# Mutating a minibinder against a Bacillaceae P-domain protein

Target, a proprotein convertase P-domain-containing protein from Bacillaceae (possibly a single domain): PTGPTGPTGPTGPTGACCCETTGTFSNPAPITINASPPAPTPASPYPSPIEVTGLCPSITKVTVTLTNMNHSFPGDIDILLVGPQGQTVILMSDAGAGNDINNVTLTFDDDAPAPLPQLGQIVSGTFKPSNYTGVDSDSFPPPAPVPPYGSTLSVFDGTNPNGTWKLFVADDATPDGGSIAGGWELTITAVKNLLTI

Starting binder, 85 residues: MSDEEMKRIFKEIVAQLKKVVEHASPKDQRAYNRFLKEVDKMLDQPNPDFDLVRVLLRDLVDTMEIKGIDVAKYMDNNLLDWLRQ

A model of the two together, with the target as the first chain:
């Protein structure tokens, strides 16, 4: 996996105000989406981790990319992101119905113009986090955190990004399974949070 | 129109769409019945968001038509027209 893109060499003042960093951190190991009973069925690995280091201590923006997704019933895919400080967000749940996906790459971004289609065909692109589950909150077996879960990536705003990020993927029905064959990555922008005395 | 009348009309549309769904493939039936179950739950809440329900049910009808199901053949056309207005 690649580490963060190093900052462009400093062009502004060095010191307390020079802390705005953006890094991309990846885990390219495949995630297998299992559909064996009993549902909900954890993927393998469960979770998939990314270690984030070297960023400023206060998040301003997070995006998540899932690379080369494959599934014969994407409406069964449930995906939870957990930050190093324990905040959680559902990236995807009950989206895409039974419209097969093959080699689809999705980026989740709060600023995207639309969420994933609920009943329609998912295609590669950038979408808001998309939770269509409604009332059922038991999609993620242990060791995933229990609900309630967040609905936007801004749940991480103001928190320290450094540490272990965890992606929990589960399939909430049988027999359709899949993969995230290219793994996943985080892009995080963070700043120094200065308190005035 | 009162909220009770609105709920009654949407419940009838849901009931008829459940019958239309029987004409979909088994895989699509699973997806569409799950979707209709959630709309039923929304309608059972104390203050249903009827504008959202209408958008969701239109989306289901449009989806089924893209998949080749002639919805107008299998449900009351006055209700279908009302939904699409």
């Amino acid at each position: 996996p690649t580490g963060p893109t190093g900052p462009t060499g400093p062009t502004g003042p060095t010191g307390a105000c020079c802390c705005e960093t953006t890094g991309t951190f990846s885990n390219p190991a495949p995630i297998t989406i299992n559909a064996s009973p009993p549902a909900p069925t954890p993927a393998s690995p469960y979770p998939s981790p990314i270690e984030v280091t070297g960023l400023c201590p206060s998040i301003t923006k997070v995006t998540v990319t899932l690379t080369n997704m494959n599934h014969s019933f994407p409406g069964d895919i449930d995906i939870l992101l957990v930050g190093p400080q324990g905040q959680t967000v559902i990236l995807m749940s009950d989206a895409g119905a039974g419209n097969d996906i093959n080699n689809v790459t999705l980026t989740f971004d709060d600023d995207a113009p639309a969420p994933l289609p609920q009943l329609g065909q998912i295609v590669s692109g950038t979408f808001k986090p998309s939770n269509y589950t409604g009332v059922d909150s038991d999609s993620f077996p242990p060791p995933a955190p229990v609900p309630p879960y967040g609905s936007t990536l801004s749940v991480f705003d103001g928190t320290n990004p450094n540490g272990t990020w965890k992606l929990f993927v589960a399939d909430d029905a049988t027999p359709d399974g899949g993969s995230i064959a290219g793994g996943w990555e985080l892009t995080i922008t963070a700043v120094k949070n200065l308190l005035t005395i | 129109m009162s909220d009770e009348e609105m709920k009654r009309i949407f419940k009838e549309i849901v009931a008829q769409l459940k019958k239309v769904v029987e004409h979909a493939s088994p895989k699509d039936q699973r997806a569409y019945n799950r979707f209709l179950k959630e709309v039923d739950k929304m309608l059972d809440q104390p203050n249903p968001d009827f504008d959202l329900v209408r958008v969701l049910l239109r989306d289901l009808v449009d989806t089924m038509e893209i998949k080749g199901i002639d919805v107008a053949k299998y449900m009351d056309n006055n209700l279908l027209d009302w939904l699409r207005q």

The site consists mostly of target loops. Binder helix 2 lies against the target's Phe73 and nearby aspartates, while helices 2 and 3 both reach its Leu119. All structures and binding outcomes here are computed, not measured. Each trial mutates the parent sequence, the best binder up to that point.

## Helix 2 and its neighbours

Trial 1 is F35M/E38Y/L60F. Binder Phe35 rests against target Gln118 and Leu119, Glu38 grazes target Thr133 to Val135, and Leu60 meets target Leu119. The mutations produce much weaker predicted binding. Tyr38 reaches the target's Gln118 and Tyr132, but Met35 retains only Leu119. Phe60 still touches that leucine, while binder Thr63 and Lys67 lose their contacts, suggesting that the reshaped side chains displace helix 3.

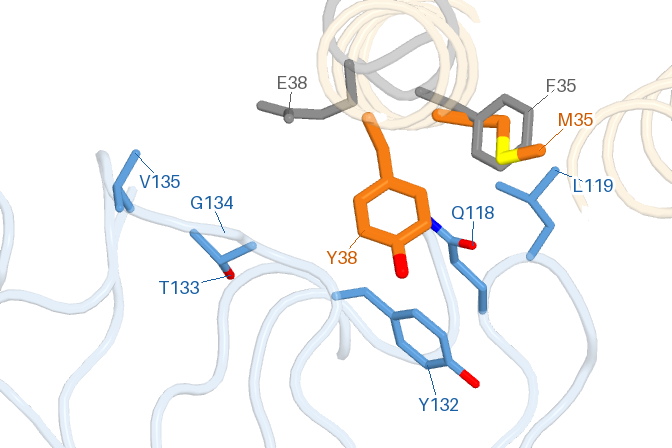
E38Y and F35M near target Gln118, Leu119 and Tyr132, with old side chains gray, new ones orange and target residues blue. Dashes in these pictures mark polar contacts in a single prediction; the text counts only contacts that most of the models share.

Trial 2, R30I, replaces an arginine that touches target Phe73, forms salt bridges with target Asp76 and Asp176, and hydrogen-bonds to the Thr174 backbone. One would expect this variant to bind about as tightly as the parent sequence, which is retained. Ile30 keeps only Phe73, and binder Arg34 loses its bond to target Gly75. New contacts from binder Lys41 and Gln45 to target Asp136 and Val135 may compensate, although binder Glu38 also nears the like-charged Asp136.

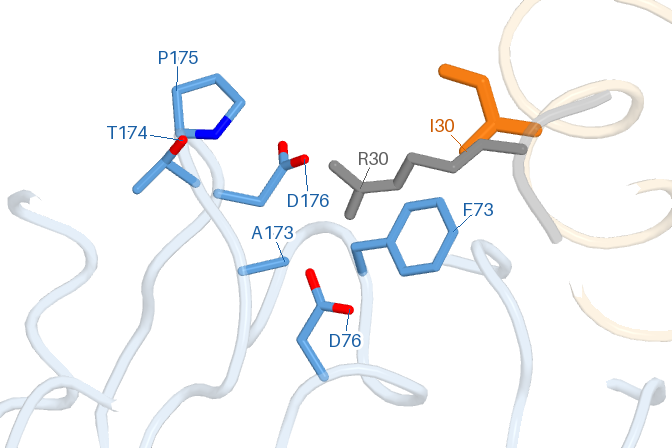
R30I beside target Phe73, Asp76 and Asp176.

Trial 3 is K27A/L56Q/L60M. Binder Lys27 lies along target Phe73, hydrogen-bonds to the Ser72 and Gly98 backbones, and pairs with Asp100. Binder Leu56 skims target Gln118, and Leu60 contacts Leu119. Predicted affinity drops sharply, and the binder cannot be placed reliably. Alanine cannot supply lysine's polar bonds, a plausible but not isolated cause.

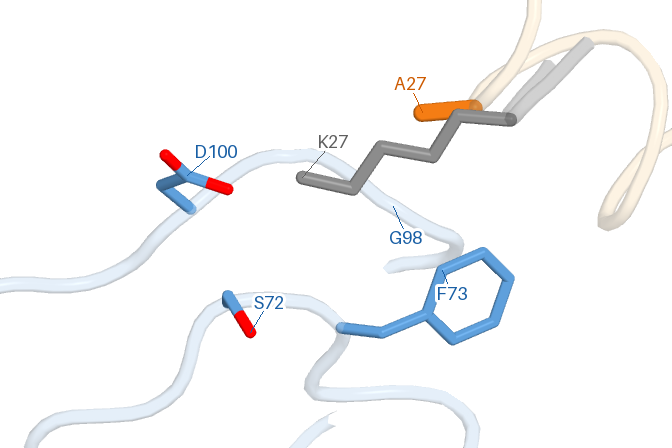
K27A beside target Ser72, Phe73, Gly98 and Asp100.

Trial 4, K27T/A31M/K67G, alters the same lysine, the binder's Ala31 against target Phe73 and Ala97, and its Lys67, which hydrogen-bonds to target Asn99. The result is far weaker predicted binding, with no dependable arrangement of the complex. Threonine probably lacks the necessary reach, methionine may crowd alanine's space, and glycine can destabilize a helix.

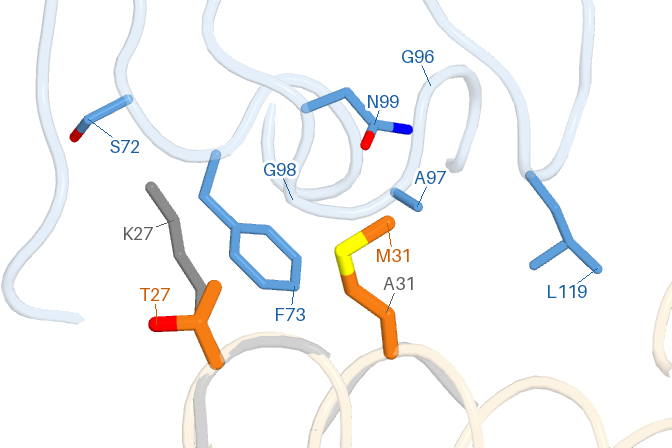
K27T and A31M, overlaid on the parent's pose, near target Phe73, Ala97 and Gly98.

Trial 5 is Y32R/R34H/F35T. Binder Tyr32 brushes target Leu119, and Phe35 covers Gln118 and Leu119. Binder Arg34 bonds to the target's Gly75 backbone and pairs with its Asp76 and Asp94. One would expect much weaker binding from this variant, whose position on the target is uncertain. Histidine, shorter and mostly neutral, likely serves the aspartates poorly, and losing both aromatic rings may compound this.

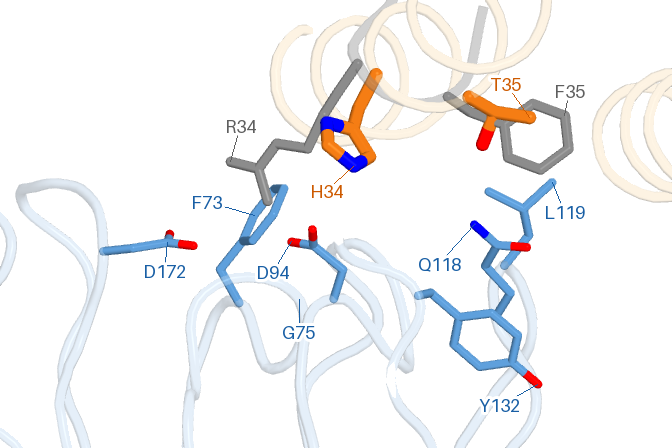
R34H and F35T, overlaid on the parent's pose, near target Gly75, Asp94, Gln118 and Leu119.

Trial 6, K27H/R30I/E38Q, changes the binder residues paired with target Asp100, Asp76 and Asp176, plus the loosely engaged Glu38. Predicted affinity goes down. His27 and Ile30 keep only target Phe73, while Gln38 hydrogen-bonds to target Asp94, Gln118 and the Tyr132 backbone. Since R30I alone is roughly neutral, the loss of Lys27's polar bonds is the likelier cause, though not separately tested.

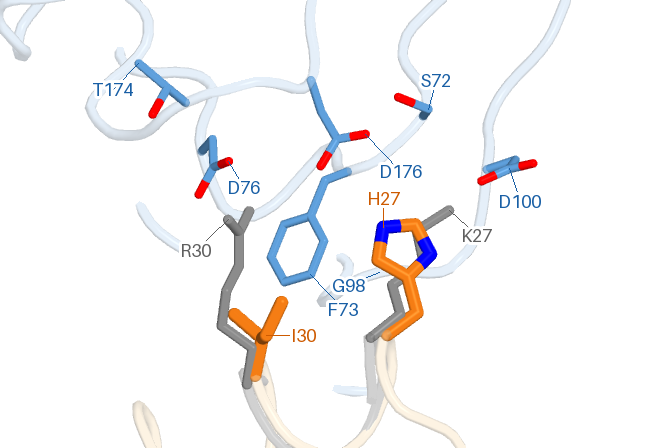
K27H and R30I near target Phe73, Asp76, Asp100 and Asp176.

## Around target Gln118

Trial 7, L56K, replaces the helix 3 leucine that only skims target Gln118. The mutation produces tighter predicted binding and enters the parent sequence. Lys56 hydrogen-bonds to Gln118, as binder Glu38 now also does. A long side chain with a donor at its tip appears to suit this amide better than a hydrocarbon.

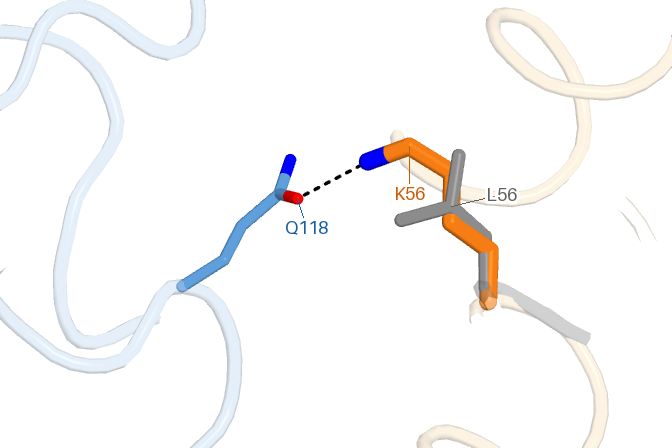
L56K beside target Gln118.

Trial 8 is Q16E/E38M/D76N. Binder Glu38 bonds to target Gln118, while binder Gln16 (helix 1) and Asp76 (a loop) have no persistent target contact. One would expect this variant to bind more tightly, and all three mutations are carried forward. Met38 settles against target Gly134, binder Lys41 forms a salt bridge with target Asp136, and binder Gln45 meets target Val135. Removing a negative charge near Asp136 may help, although the other two mutations, still out of contact, could contribute.

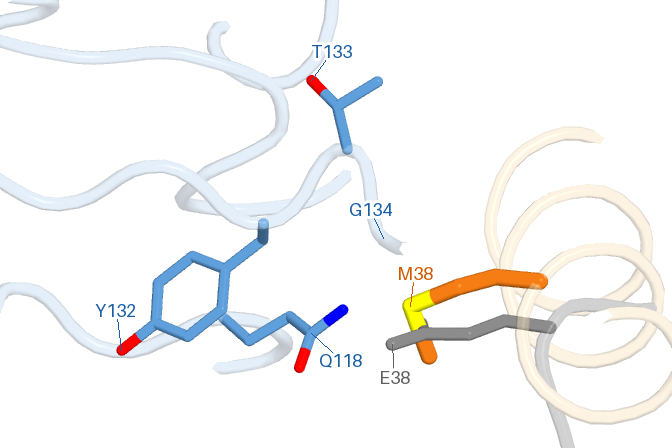
E38M near target Gln118, Tyr132 and Gly134.

Trial 9, V14I/F35H/K56F, changes binder Val14, away from the interface, Phe35, against target Gln118 and Leu119, and Lys56, bonded to Gln118. Predicted affinity falls steeply. His35 hydrogen-bonds to Gln118 and still touches Leu119, but Phe56 only brushes the target's Gln118 and Tyr132. The new bond apparently cannot offset losing the lysine and making position 35 more polar.

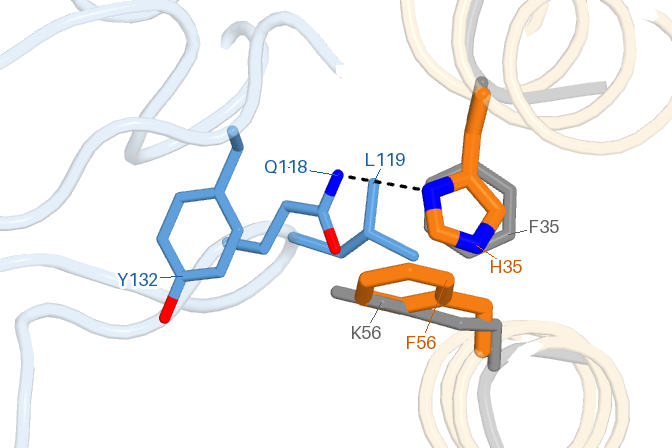
F35H and K56F near target Gln118, Leu119 and Tyr132.

## Helix 3, target Leu119 and the flanking contacts

Trial 10 is V55D/D59L/M64L, all in helix 3. Binder Asp59 grazes target Leu119, whereas Val55 and Met64 make no lasting target contact. The mutations produce tighter predicted binding and join the parent sequence. Leu59 nestles against Leu119, while Asp55 and Leu64 remain out of contact. Replacing a charge beside a hydrophobic residue plausibly explains the gain, though D59L is not tested alone.

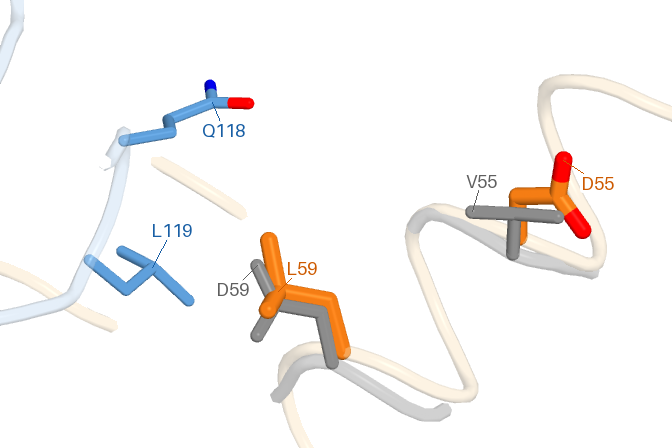
D59L and V55D, shown with target Gln118 and Leu119.

Trial 11 is R30I/M42L/K56Y. Binder Arg30 engages target Phe73, Asp76 and Asp176, Met42 has no stable partner, and Lys56 bonds to target Gln118. One would expect weaker binding than the parent's. Ile30 keeps Phe73, while Leu42 and Tyr56 merely skim target Val135 and Gln118, respectively. Binder Arg34 loses target Gly75 and Asp94, and binder Tyr32 loses target Leu119. Given R30I's earlier neutrality, the missing Lys56 bond is a reasonable suspect.

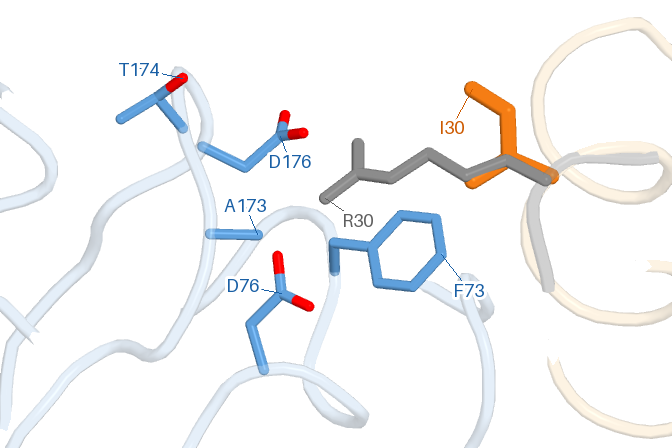
R30I near target Phe73, Asp76, Thr174 and Asp176.

Trial 12, A31S/K56Y/L60F, alters the binder's contacts with target Phe73 and Ala97 (Ala31), Gln118 (Lys56) and Leu119 (Leu60). Predicted affinity goes far down, and no trustworthy placement emerges. A hydroxyl in a nonpolar contact, a lost hydrogen bond and added bulk could each contribute.

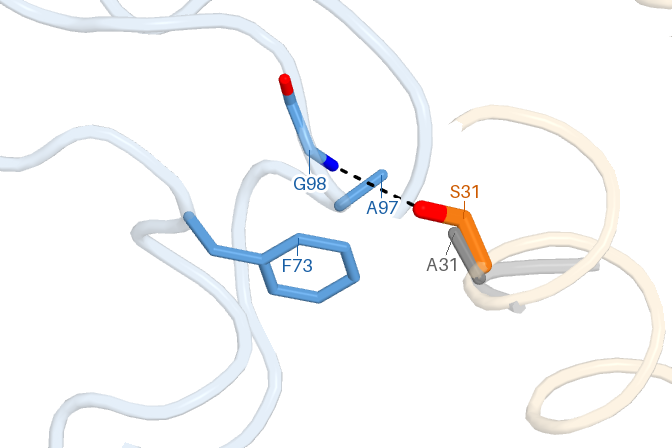
A31S beside target Phe73, Ala97 and Gly98.

Trial 13, L59D/L60W/T63D, changes helix 3 residues that all contact target Leu119. This combination produces much weaker predicted binding. Trp60 and Asp63 still touch Leu119, but Asp59 and binder Tyr32 no longer do. Carboxylates are costly to shield from water against a leucine, and tryptophan may be too large.

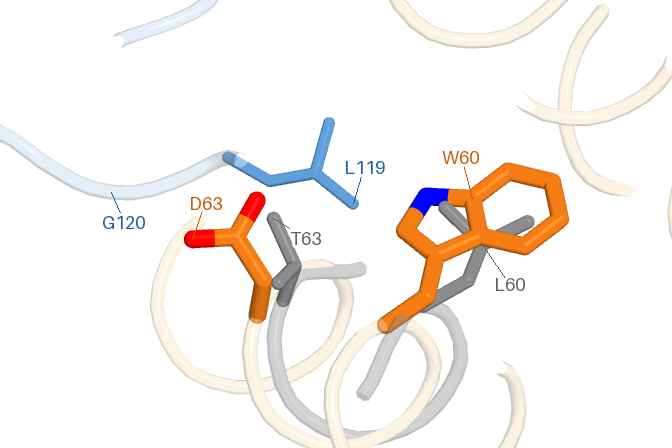
T63D and L60W near target Leu119 and Gly120.

Trial 14, L60K, changes only the binder's Leu60, which sits against target Leu119. One would expect this variant to bind far more weakly, and its placement is unresolved. A charge probably disrupts the hydrophobic cluster or the binder's own helix packing. Phenylalanine, methionine and tryptophan here also accompany large predicted losses, always with other mutations, so shape may matter too.

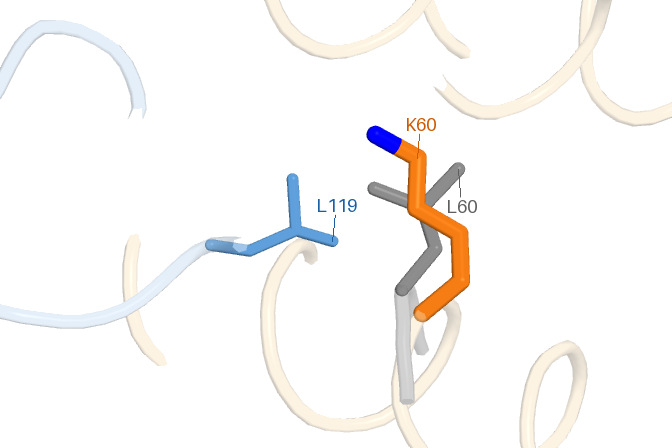
L60K beside target Leu119.

Trial 15 is Q45A/K56E/K67A. Binder Gln45, in a loop, touches target Val135, while Lys56 and Lys67 hydrogen-bond to target Gln118 and Asn99. Predicted affinity drops substantially. Both alanines lose contact, and Glu56 hardly reaches Gln118. Binder Leu60 also leaves target Leu119, and binder Lys41 fits less closely against target Asp136, suggesting that the peripheral contacts help seat the whole binder.

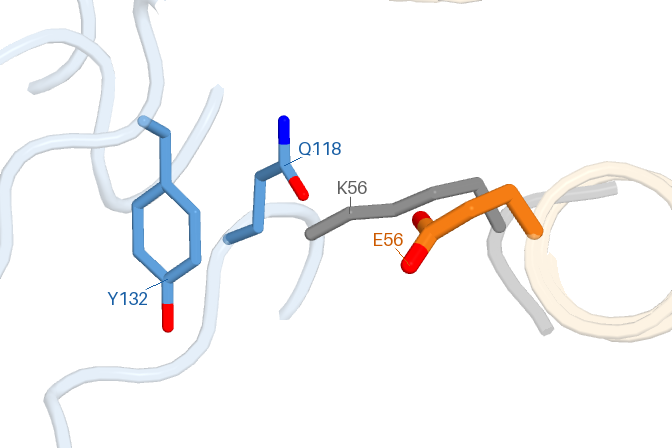
K56E near target Gln118 and Tyr132.

## The resulting interface

The best design overall comes from trial 10 and carries Q16E/E38M/V55D/L56K/D59L/M64L/D76N. Its interface is modelled with confidence, and its predicted binding is far stronger than the starting binder's.

Final binder: MSDEEMKRIFKEIVAELKKVVEHASPKDQRAYNRFLKMVDKMLDQPNPDFDLVRDKLRLLVDTLEIKGIDVAKYMNNNLLDWLRQ

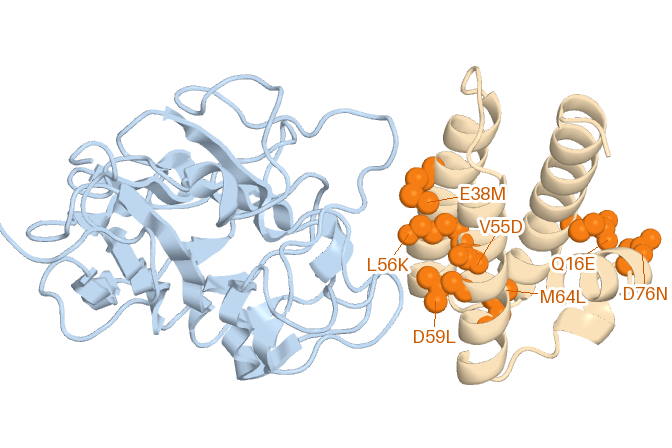
The final complex, with the target pale blue, the binder pale orange and side chains that differ from the start as orange spheres.

The predictions favor long, positively charged binder residues facing the target's aspartates: Lys27 at Asp100, Arg34 at Asp76, Asp94 and Asp172, and Lys41 at Asp136. Binder Arg30 also pairs with aspartates, but isoleucine is tolerated there in the starting design. A small binder Ala31 fits against target Phe73 and Ala97.

Around target Leu119, they favor a largely hydrophobic cluster of binder Tyr32, Phe35, Leu59, Leu60 and Thr63. At the edges, they favor binder Lys56 and Lys67 hydrogen-bonding to target Gln118 and Asn99, with binder Met38 and Gln45 against target Gly134 and Val135.

The clearest change to avoid is a lysine at binder position 60. On the less direct evidence of combined mutations, the predictions also disfavor acids beside target Leu119, aromatics at binder positions 56 and 60, and shorter replacements for binder Lys27, Arg34 and Lys67.